# A nanobody against a Campylobacter copper-binding protein

A methionine set in a loop marks this site on the Campylobacter copper-binding protein (DUF461 domain), with more methionines and several lysines around it. All structures and binding effects here come from computation, and none has been measured in a laboratory.

Target: MKKLFVFFIFLTYCFSGEIEISNVFAKQTMDHKNGAVFMDITNNLEADVKIIGASSSAYEAVELHTHKIMDNMMAMVKINDIDIPKDSTIKLMPKGLHFMLFGAKKEINNNKGIDLTINFNTGKSVTIKNILLFDAKKKLFLEK

Starting nanobody: EVQLVESGGGLVQAGGSLRLSCVASGIILSNWGTAWYRQPPGNERDWVATIDPGGADYADSVKGRFTVSRDNAKNTLYLQMNSLEPEDTATYYCWDDDDNIWGQGTLVTVSS

The two are predicted to dock like this:
Amino acid sequence: MKKLFVFFIFLTYCFSGEIEISNVFAKQTMDHKNGAVFMDITNNLEADVKIIGASSSAYEAVELHTHKIMDNMMAMVKINDIDIPKDSTIKLMPKGLHFMLFGAKKEINNNKGIDLTINFNTGKSVTIKNILLFDAKKKLFLEK
Amino acid sequence: EVQLVESGGGLVQAGGSLRLSCVASGIILSNWGTAWYRQPPGNERDWVATIDPGGADYADSVKGRFTVSRDNAKNTLYLQMNSLEPEDTATYYCWDDDDNIWGQGTLVTVSS
């Protein structure tokens, strides 16, 4: 009994916990054509990994971006990958690392949200579904 | 300290113009949604205009009369208000989405 419980717990951890994604939220531009996705990514693998790309069925393109300060102005800059060191959590957040969503193919059904598929240098991918998008003019509707 | 400070409000006759400014300090203004709201006397706060990477959008009541813009080098959001009407009388607030902070407001009074 005890040996079987220990073995089962160990296998479950090794199988399920390699890359964990949490605290996902997204924004869209007022014209509903572009957006951004933010999240926390935890690498529980024994090796460093990279995000090398992403896609969504709802958008023409998804890009990896960061912000940098140039002449006291904050600018968004496209990047090719995001490093995620082993045993670390990387925060993708406003004014930092994030996914840019370009060219919405249709008006977004915000009751259903969008999908995002994240590609890693390992050849594996993670898909997040039902990501809801928010914009500035709807903020007062969300406050009670 | 982090704050947004609006200025440029005042008393103006109907048909007139004002330009409002919102200067951020302690933060850099978000690229992801900065906006103007207004609160008419005795009423709830209403959305006026937003500017983000996709461009600008406006409430129907101000479309064609108001223009939102930014000067990132000055860390400042602007609202150009033309053809003002008495119904535009309100306290005007700026808002930064990423930091979820509001300014203290600037009063605009449009007399007939």
């Amino acid at each position: 009994m005890k040996k079987l419980f220990v073995f089962f717990i160990f296998l479950t951890y090794c199988f399920s916990g390699e890359i964990e994604i949490s605290n996902v939220f997204a924004k869209q531009t007022m014209d509903h054509k572009n957006g951004a996705v933010f999240m926390d990514i935890t690498n529980n693998l024994e090796a460093d990994v990279k995000i090398i790309g992403a896609s969504s069925s709802a958008y023409e393109a998804v890009e990896l971006h960061t912000h940098k300060i140039m002449d006291n102005m904050m600018a968004m800059v496209k990047i090719n990958d995001i490093d995620i060191p082993k045993d670390s959590t990387i925060k993708l957040m406003p004014k930092g690392l994030h996914f840019m969503l370009f060219g919405a193919k249709k008006e977004i059904n915000n009751n259903k949200g969008i999908d995002l598929t994240i590609n890693f240098n390992t050849g594996k991918s993670v898909t997040i579904k039902n990501i809801l998008l928010f914009d500035a003019k709807k903020k007062l509707f969300l406050e009670k | 300290e982090v704050q947004l400070v609006e200025s440029g409000g005042g008393l103006v006759q109907a048909g007139g113009s004002l330009r409002l400014s919102c200067v951020a300090s302690g933060i850099i203004l978000s690229n992801w949604g900065t906006a103007w709201y207004r609160q008419p006397p005795g009423n709830e706060r209403d959305w006026v205009a937003t500017i983000d990477p996709g461009g600008a959008d406006y409430a129907d009541s101000v479309k064609g009369r108001f223009t939102v813009s930014r000067d990132n080098a000055k860390n400042t959001l602007y609202l150009q208000m033309n053809s003002l009407e008495p119904e535009d009388t309100a306290t005007y607030y700026c808002w930064d989405d990423d930091d979820n902070i509001w300014g203290q407001g600037t009063l605009v009074t449009v007399s007939s």

Numbering runs sequentially along each chain, without an antibody scheme. Replacements are always in the binder, and each variant is compared with the reference, the best design so far.

## The CDR1 tryptophan and the CDR2 loop

Binder W32 lies against target K27, T29, G35, A36, M76 and M100, while D99 in CDR3 forms a salt bridge with target K95. Does W32→A with D99→T sacrifice binding strength?

Prediction: Yes, strength is sacrificed, and no reliable pose emerges. Losing the large ring, the charge or both could be responsible.

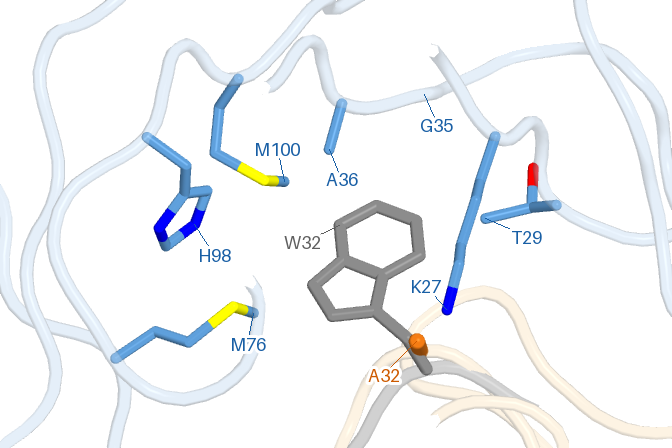
W32→A on the earlier design's pose near target K27, A36 and M100, with the old side chain gray, the new orange and the target blue. Only one of the repeated predictions is pictured each time, with dashes for its possible hydrogen bonds; the text counts only contacts that most of the models share.

In CDR2, G54 grazes target T29 and D31, while D57 contacts target M30 and pairs with K137. Would the nanobody bind better or worse after G54→D and D57→E?

Prediction: Worse, apparently, with its placement uncertain. The added acid may repel target D31, or the longer glutamate may fit poorly.

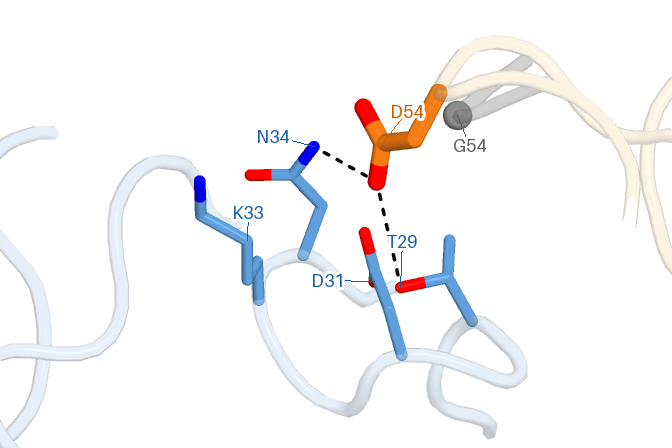
G54→D beside target T29, D31 and K33.

Binder D52 rests on target T29 and M30 and hydrogen-bonds to the M30 backbone. Does D52→L render the binder less effective?

Prediction: Yes, less effective, with no dependable pose. Leucine is similar in shape, but its side chain cannot make that hydrogen bond.

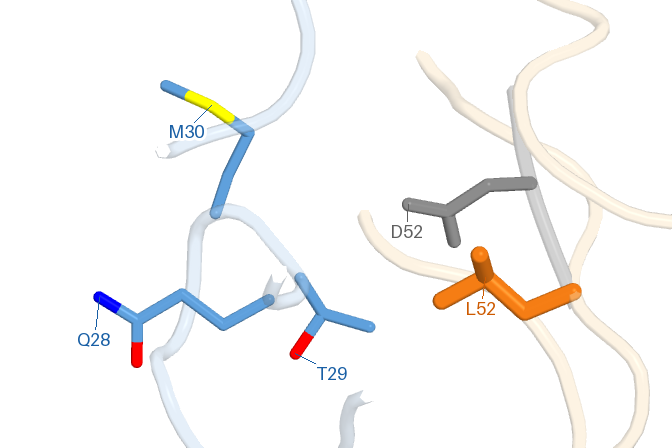
D52→L beside target Q28, T29 and M30.

Binder G54 skims target T29 and D31, and D98 in CDR3 pairs with target K27 while touching P94 and K95. Does G54→M with D98→E cost binding strength?

Prediction: Yes, binding weakens and the pose is unresolved. Both side chains grow, so either might crowd the interface.

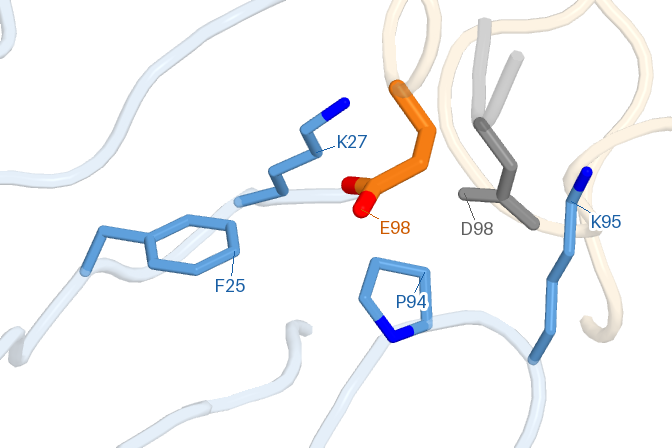
D98→E near target K27, P94 and K95.

Would binding be better or worse after D52→F, at the binder residue that holds target T29 and M30?

Prediction: Worse, with no convincing placement. As with leucine, a greasy side chain seems a poor substitute for a backbone hydrogen bond.

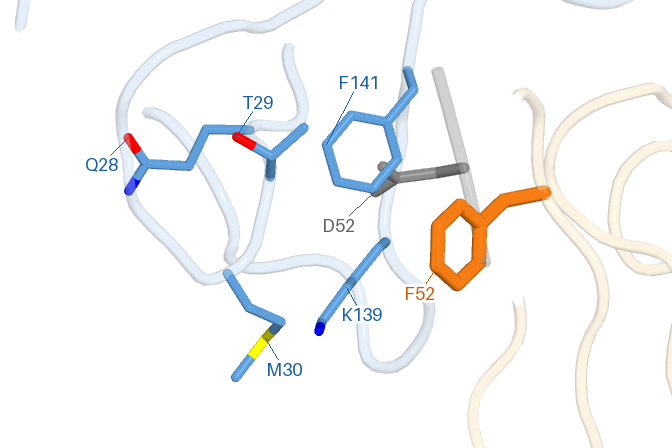
D52→F near target T29, M30 and F141.

Binder G54 has only a glancing contact with target T29 and D31. Does G54→S alone make the binder less effective?

Prediction: No, far more effective, and this variant becomes the reference. Serine settles against target D31, although binder W32 loses contact with T29. A small polar side chain probably fills space that glycine leaves empty.

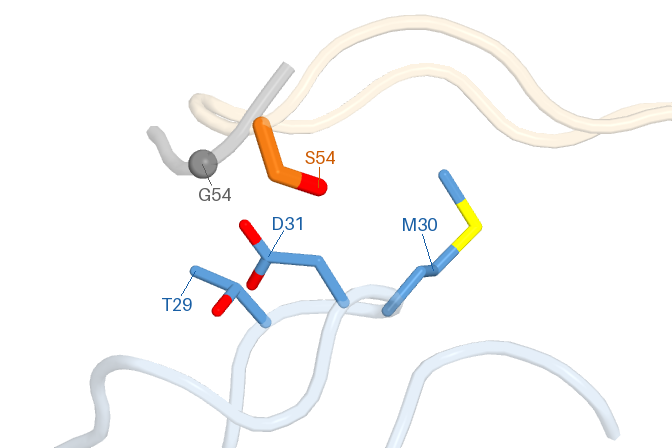
G54→S beside target T29, M30 and D31.

## CDR1 and the neighbouring loops

Binder I28 sits against target I69 and M74, and a backbone hydrogen bond links it to target K95. Does I28→D sacrifice binding strength?

Prediction: No, strength is about the same, and the reference stays. The hydrophobic contacts vanish but the hydrogen bond survives, while a salt bridge to target K95 passes from binder D96 to D98. The backbone may matter more here than the side chain.

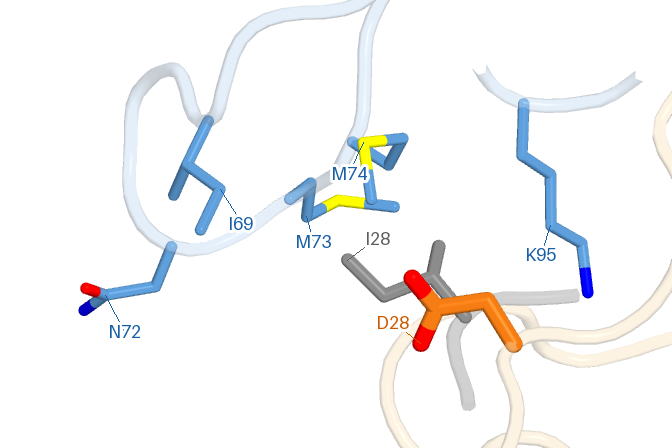
I28→D near target I69, M74 and K95.

Binder S30 only brushes target K95. Would the nanobody bind better or worse after S30→Q?

Prediction: Worse. Glutamine finds no lasting partner on the target, and the contacts do not explain the decline.

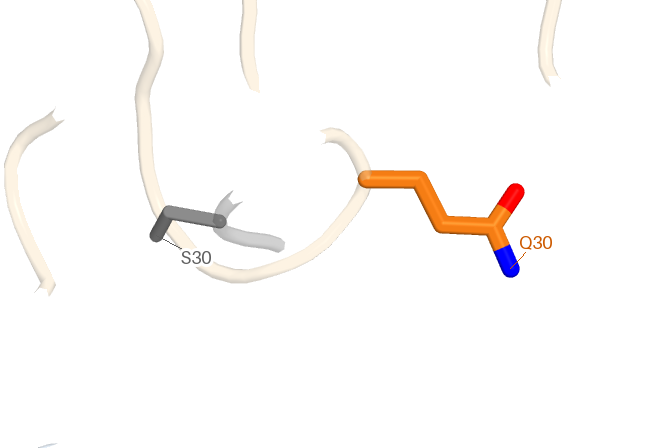
S30→Q, with the old binder laid onto the new pose and no target residue close enough to draw.

Binder S54 meets target D31, and D97 in CDR3 lies against target K27 in a salt bridge. Do S54→R and D97→P render the binder less effective?

Prediction: Yes, much less effective, and the pose is indeterminate. Arginine may be too bulky, while proline removes a charge and constrains CDR3. Their effects cannot be separated.

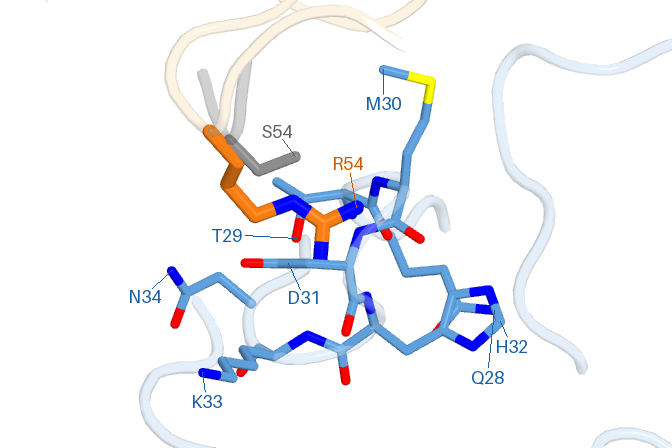
S54→R on the earlier design's pose, near target T29, D31 and K33.

In the reference, W32 touches target K27, G35, A36 and M100, and S54 touches target D31. Does W32→F with S54→G give up binding strength?

Prediction: Yes, a great deal. Phenylalanine keeps those partners and adds target T29, but glycine barely reaches the target loop. Undoing the helpful serine probably contributes, and the smaller ring may too.

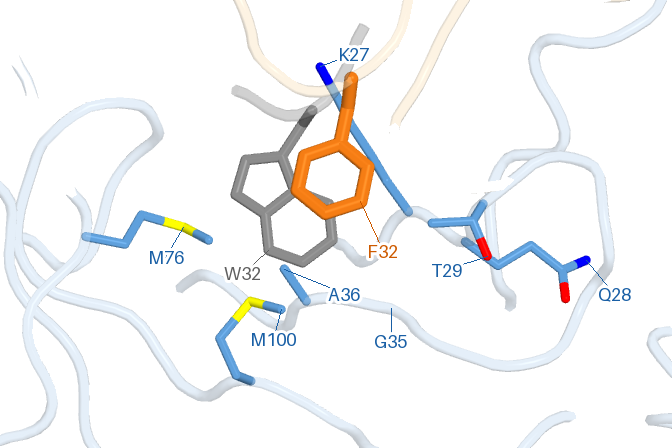
W32→F among target K27, T29, A36 and M100.

## Contact residues and those beside them

Binder D52 still lies on target T29 and M30, hydrogen-bonded to the M30 backbone. Would binding be better or worse after D52→V?

Prediction: Far worse, with no trustworthy pose. Small and large hydrophobic replacements alike fare poorly, which points to polarity more than size.

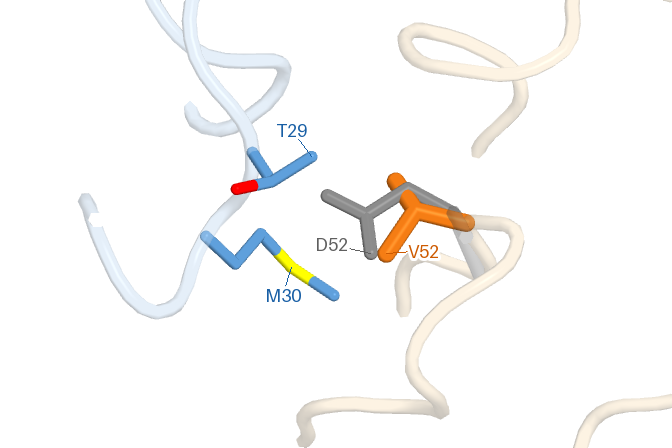
D52→V on the earlier design's pose, beside target T29 and M30.

L29 in CDR1 has no steady partner on the target, whereas D98 pairs with target K27 and touches P94 and K95. Do L29→V and D98→Y leave the binder less effective?

Prediction: Yes, far less effective, and its position is unclear. Tyrosine cannot form the salt bridge, and valine might alter the shape of CDR1.

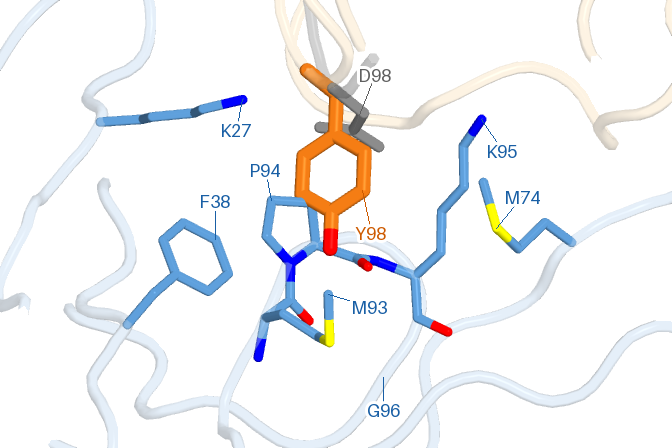
D98→Y on the earlier design's pose, near target K27, P94 and K95.

Binder L29 makes no regular target contact, while S54 rests against target D31. Does L29→E with S54→N sacrifice binding strength?

Prediction: Yes, heavily, and no firm pose is found. Leucine may support CDR1 from within, where a charge would be unwelcome, or asparagine may fit less well than serine.

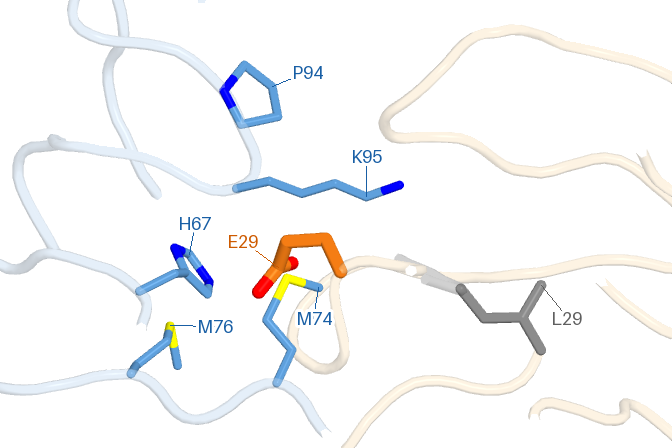
L29→E on the earlier design's pose, near target M74, M76 and K95.

I27 in CDR1 just reaches target K95, and I51 in CDR2 just reaches target M30. Would the nanobody bind better or worse after I27→L and I51→P?

Prediction: Far worse, without a credible pose. Such faint contacts explain little, though proline might distort the backbone next to binder D52.

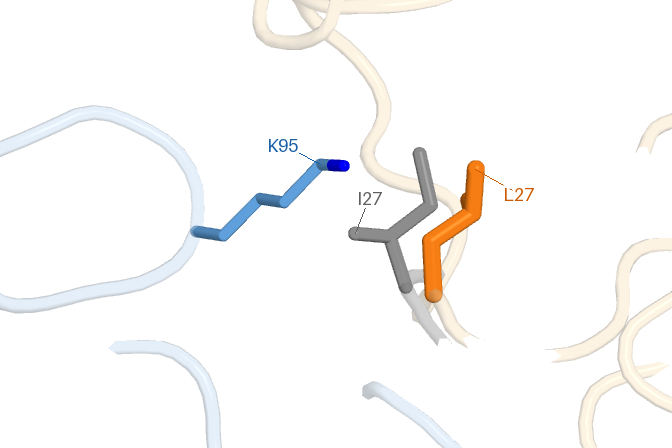
I27→L near target K95.

N31 in CDR1 lightly touches target H67, M74 and M76, and P53 in CDR2 lies on target T29. Do N31→P and P53→M render the binder less effective?

Prediction: No, far more effective, and both replacements join S54 in the new reference. Each now presses on target M76, and M53 keeps T29. Binder W32 also gains target M76, S54 gains T29 and D97 gains A136. Nonpolar cover around this methionine plausibly helps, but neither replacement can be credited alone.

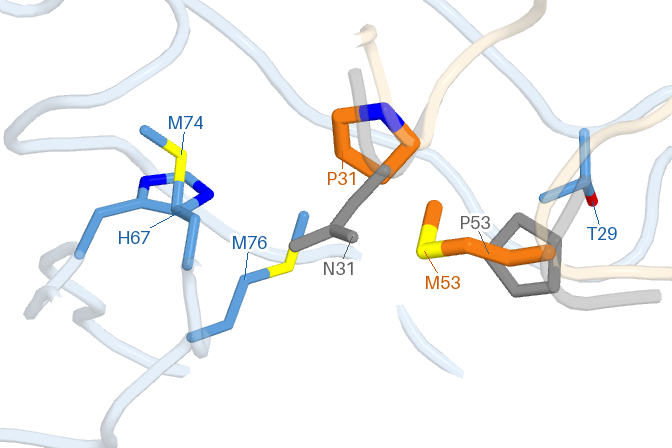
P53→M and N31→P near target T29, H67, M74 and M76.

## Aromatic residues and the A136 patch

Binder W32 now spans target K27, Q28, T29, G35, A36, M76 and M100. Does W32→F alone sacrifice binding strength?

Prediction: Yes, a large amount. Phenylalanine keeps every partner except target M76. Binder M53 also loses M76, and its new contact with target N34 and that of D97 with K27 do not compensate. The larger ring seems needed to complete the packing.

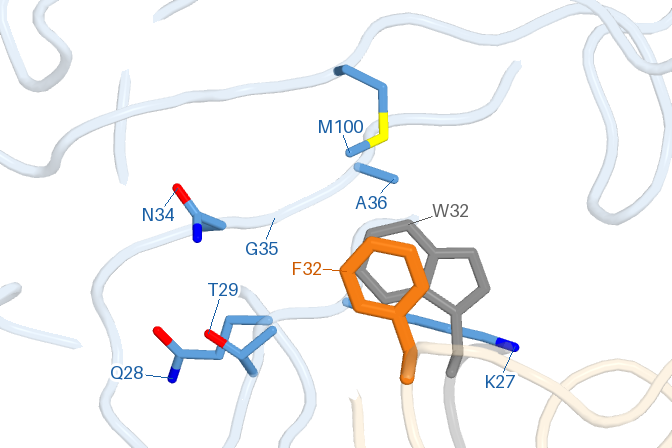
W32→F among target K27, T29, A36 and M100.

In CDR3, W95 leans on target A136 and D99 pairs with target K95. Would binding be better or worse after W95→F and D99→E?

Prediction: Worse, apparently. Glutamate retains the salt bridge, but phenylalanine has no steady target contact, and binder P31 and W32 both lose target M76. Reduced packing is the likelier cause, though neither replacement is tested alone.

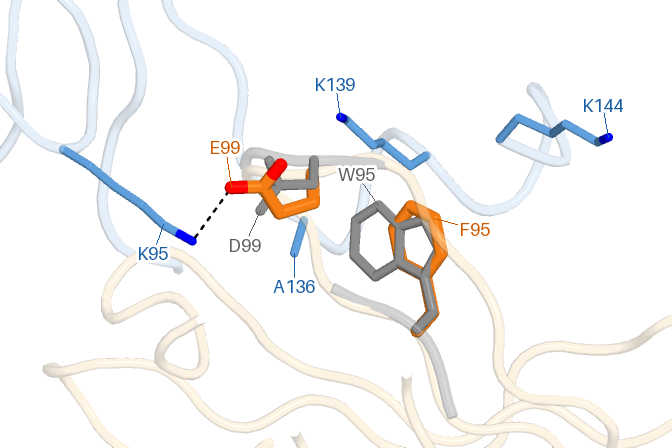
W95→F and D99→E near target K95, A136 and K139.

T50 in CDR2 touches target M30 and A136. Does T50→A render the binder less effective?

Prediction: No, about equally effective, so the reference is kept. Alanine holds only target M30, while binder D97 trades A136 and a salt bridge with K139 for packing on K27. Threonine's extra reach appears dispensable.

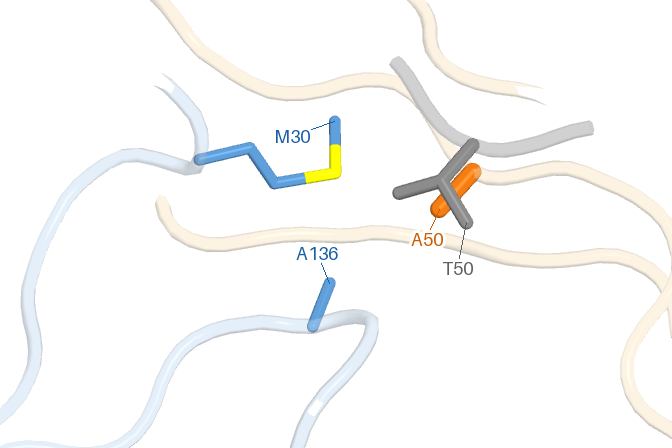
T50→A beside target M30 and A136.

## What this target wants

The best design overall carries G54→S, N31→P and P53→M. It is predicted to bind far better than the start, with moderate confidence in the modelled interface.

Final nanobody: EVQLVESGGGLVQAGGSLRLSCVASGIILSPWGTAWYRQPPGNERDWVATIDMSGADYADSVKGRFTVSRDNAKNTLYLQMNSLEPEDTATYYCWDDDDNIWGQGTLVTVSS

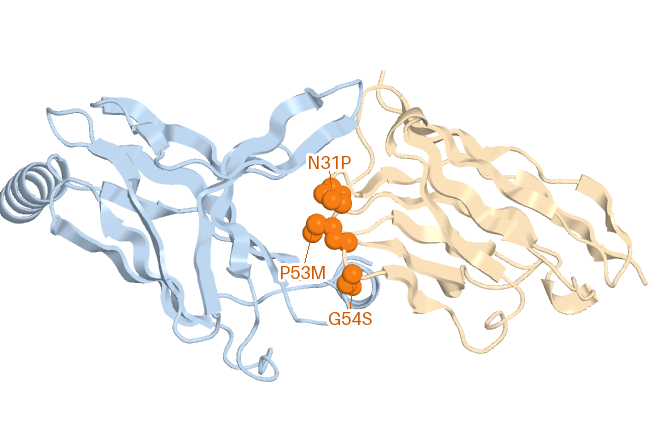
The final complex, target pale blue and binder pale orange, with side chains that differ from the start as orange spheres.

The predictions favor tryptophan at binder position 32, spanning target K27 to M100, with the nonpolar pair P31 and M53 joining it on target M76. Along the target's T29–D31 loop they favor small polar side chains: D52 hydrogen-bonds to the M30 backbone and, in the final model, S54 to the D31 backbone.

Acidic side chains suit the target's lysines, with binder D57 facing K137, D97 and D98 facing K27, and D99 facing K95. These and binder W95, on target A136, look worth keeping, although each is changed only alongside another replacement. Binder positions 28 and 50 tolerate aspartate and alanine respectively, without predicted gain.

The predictions argue against a smaller ring at 32, hydrophobic residues at 52 and glutamine at 30. Less directly, they discourage anything larger than serine at 54 and changes to L29 or I51.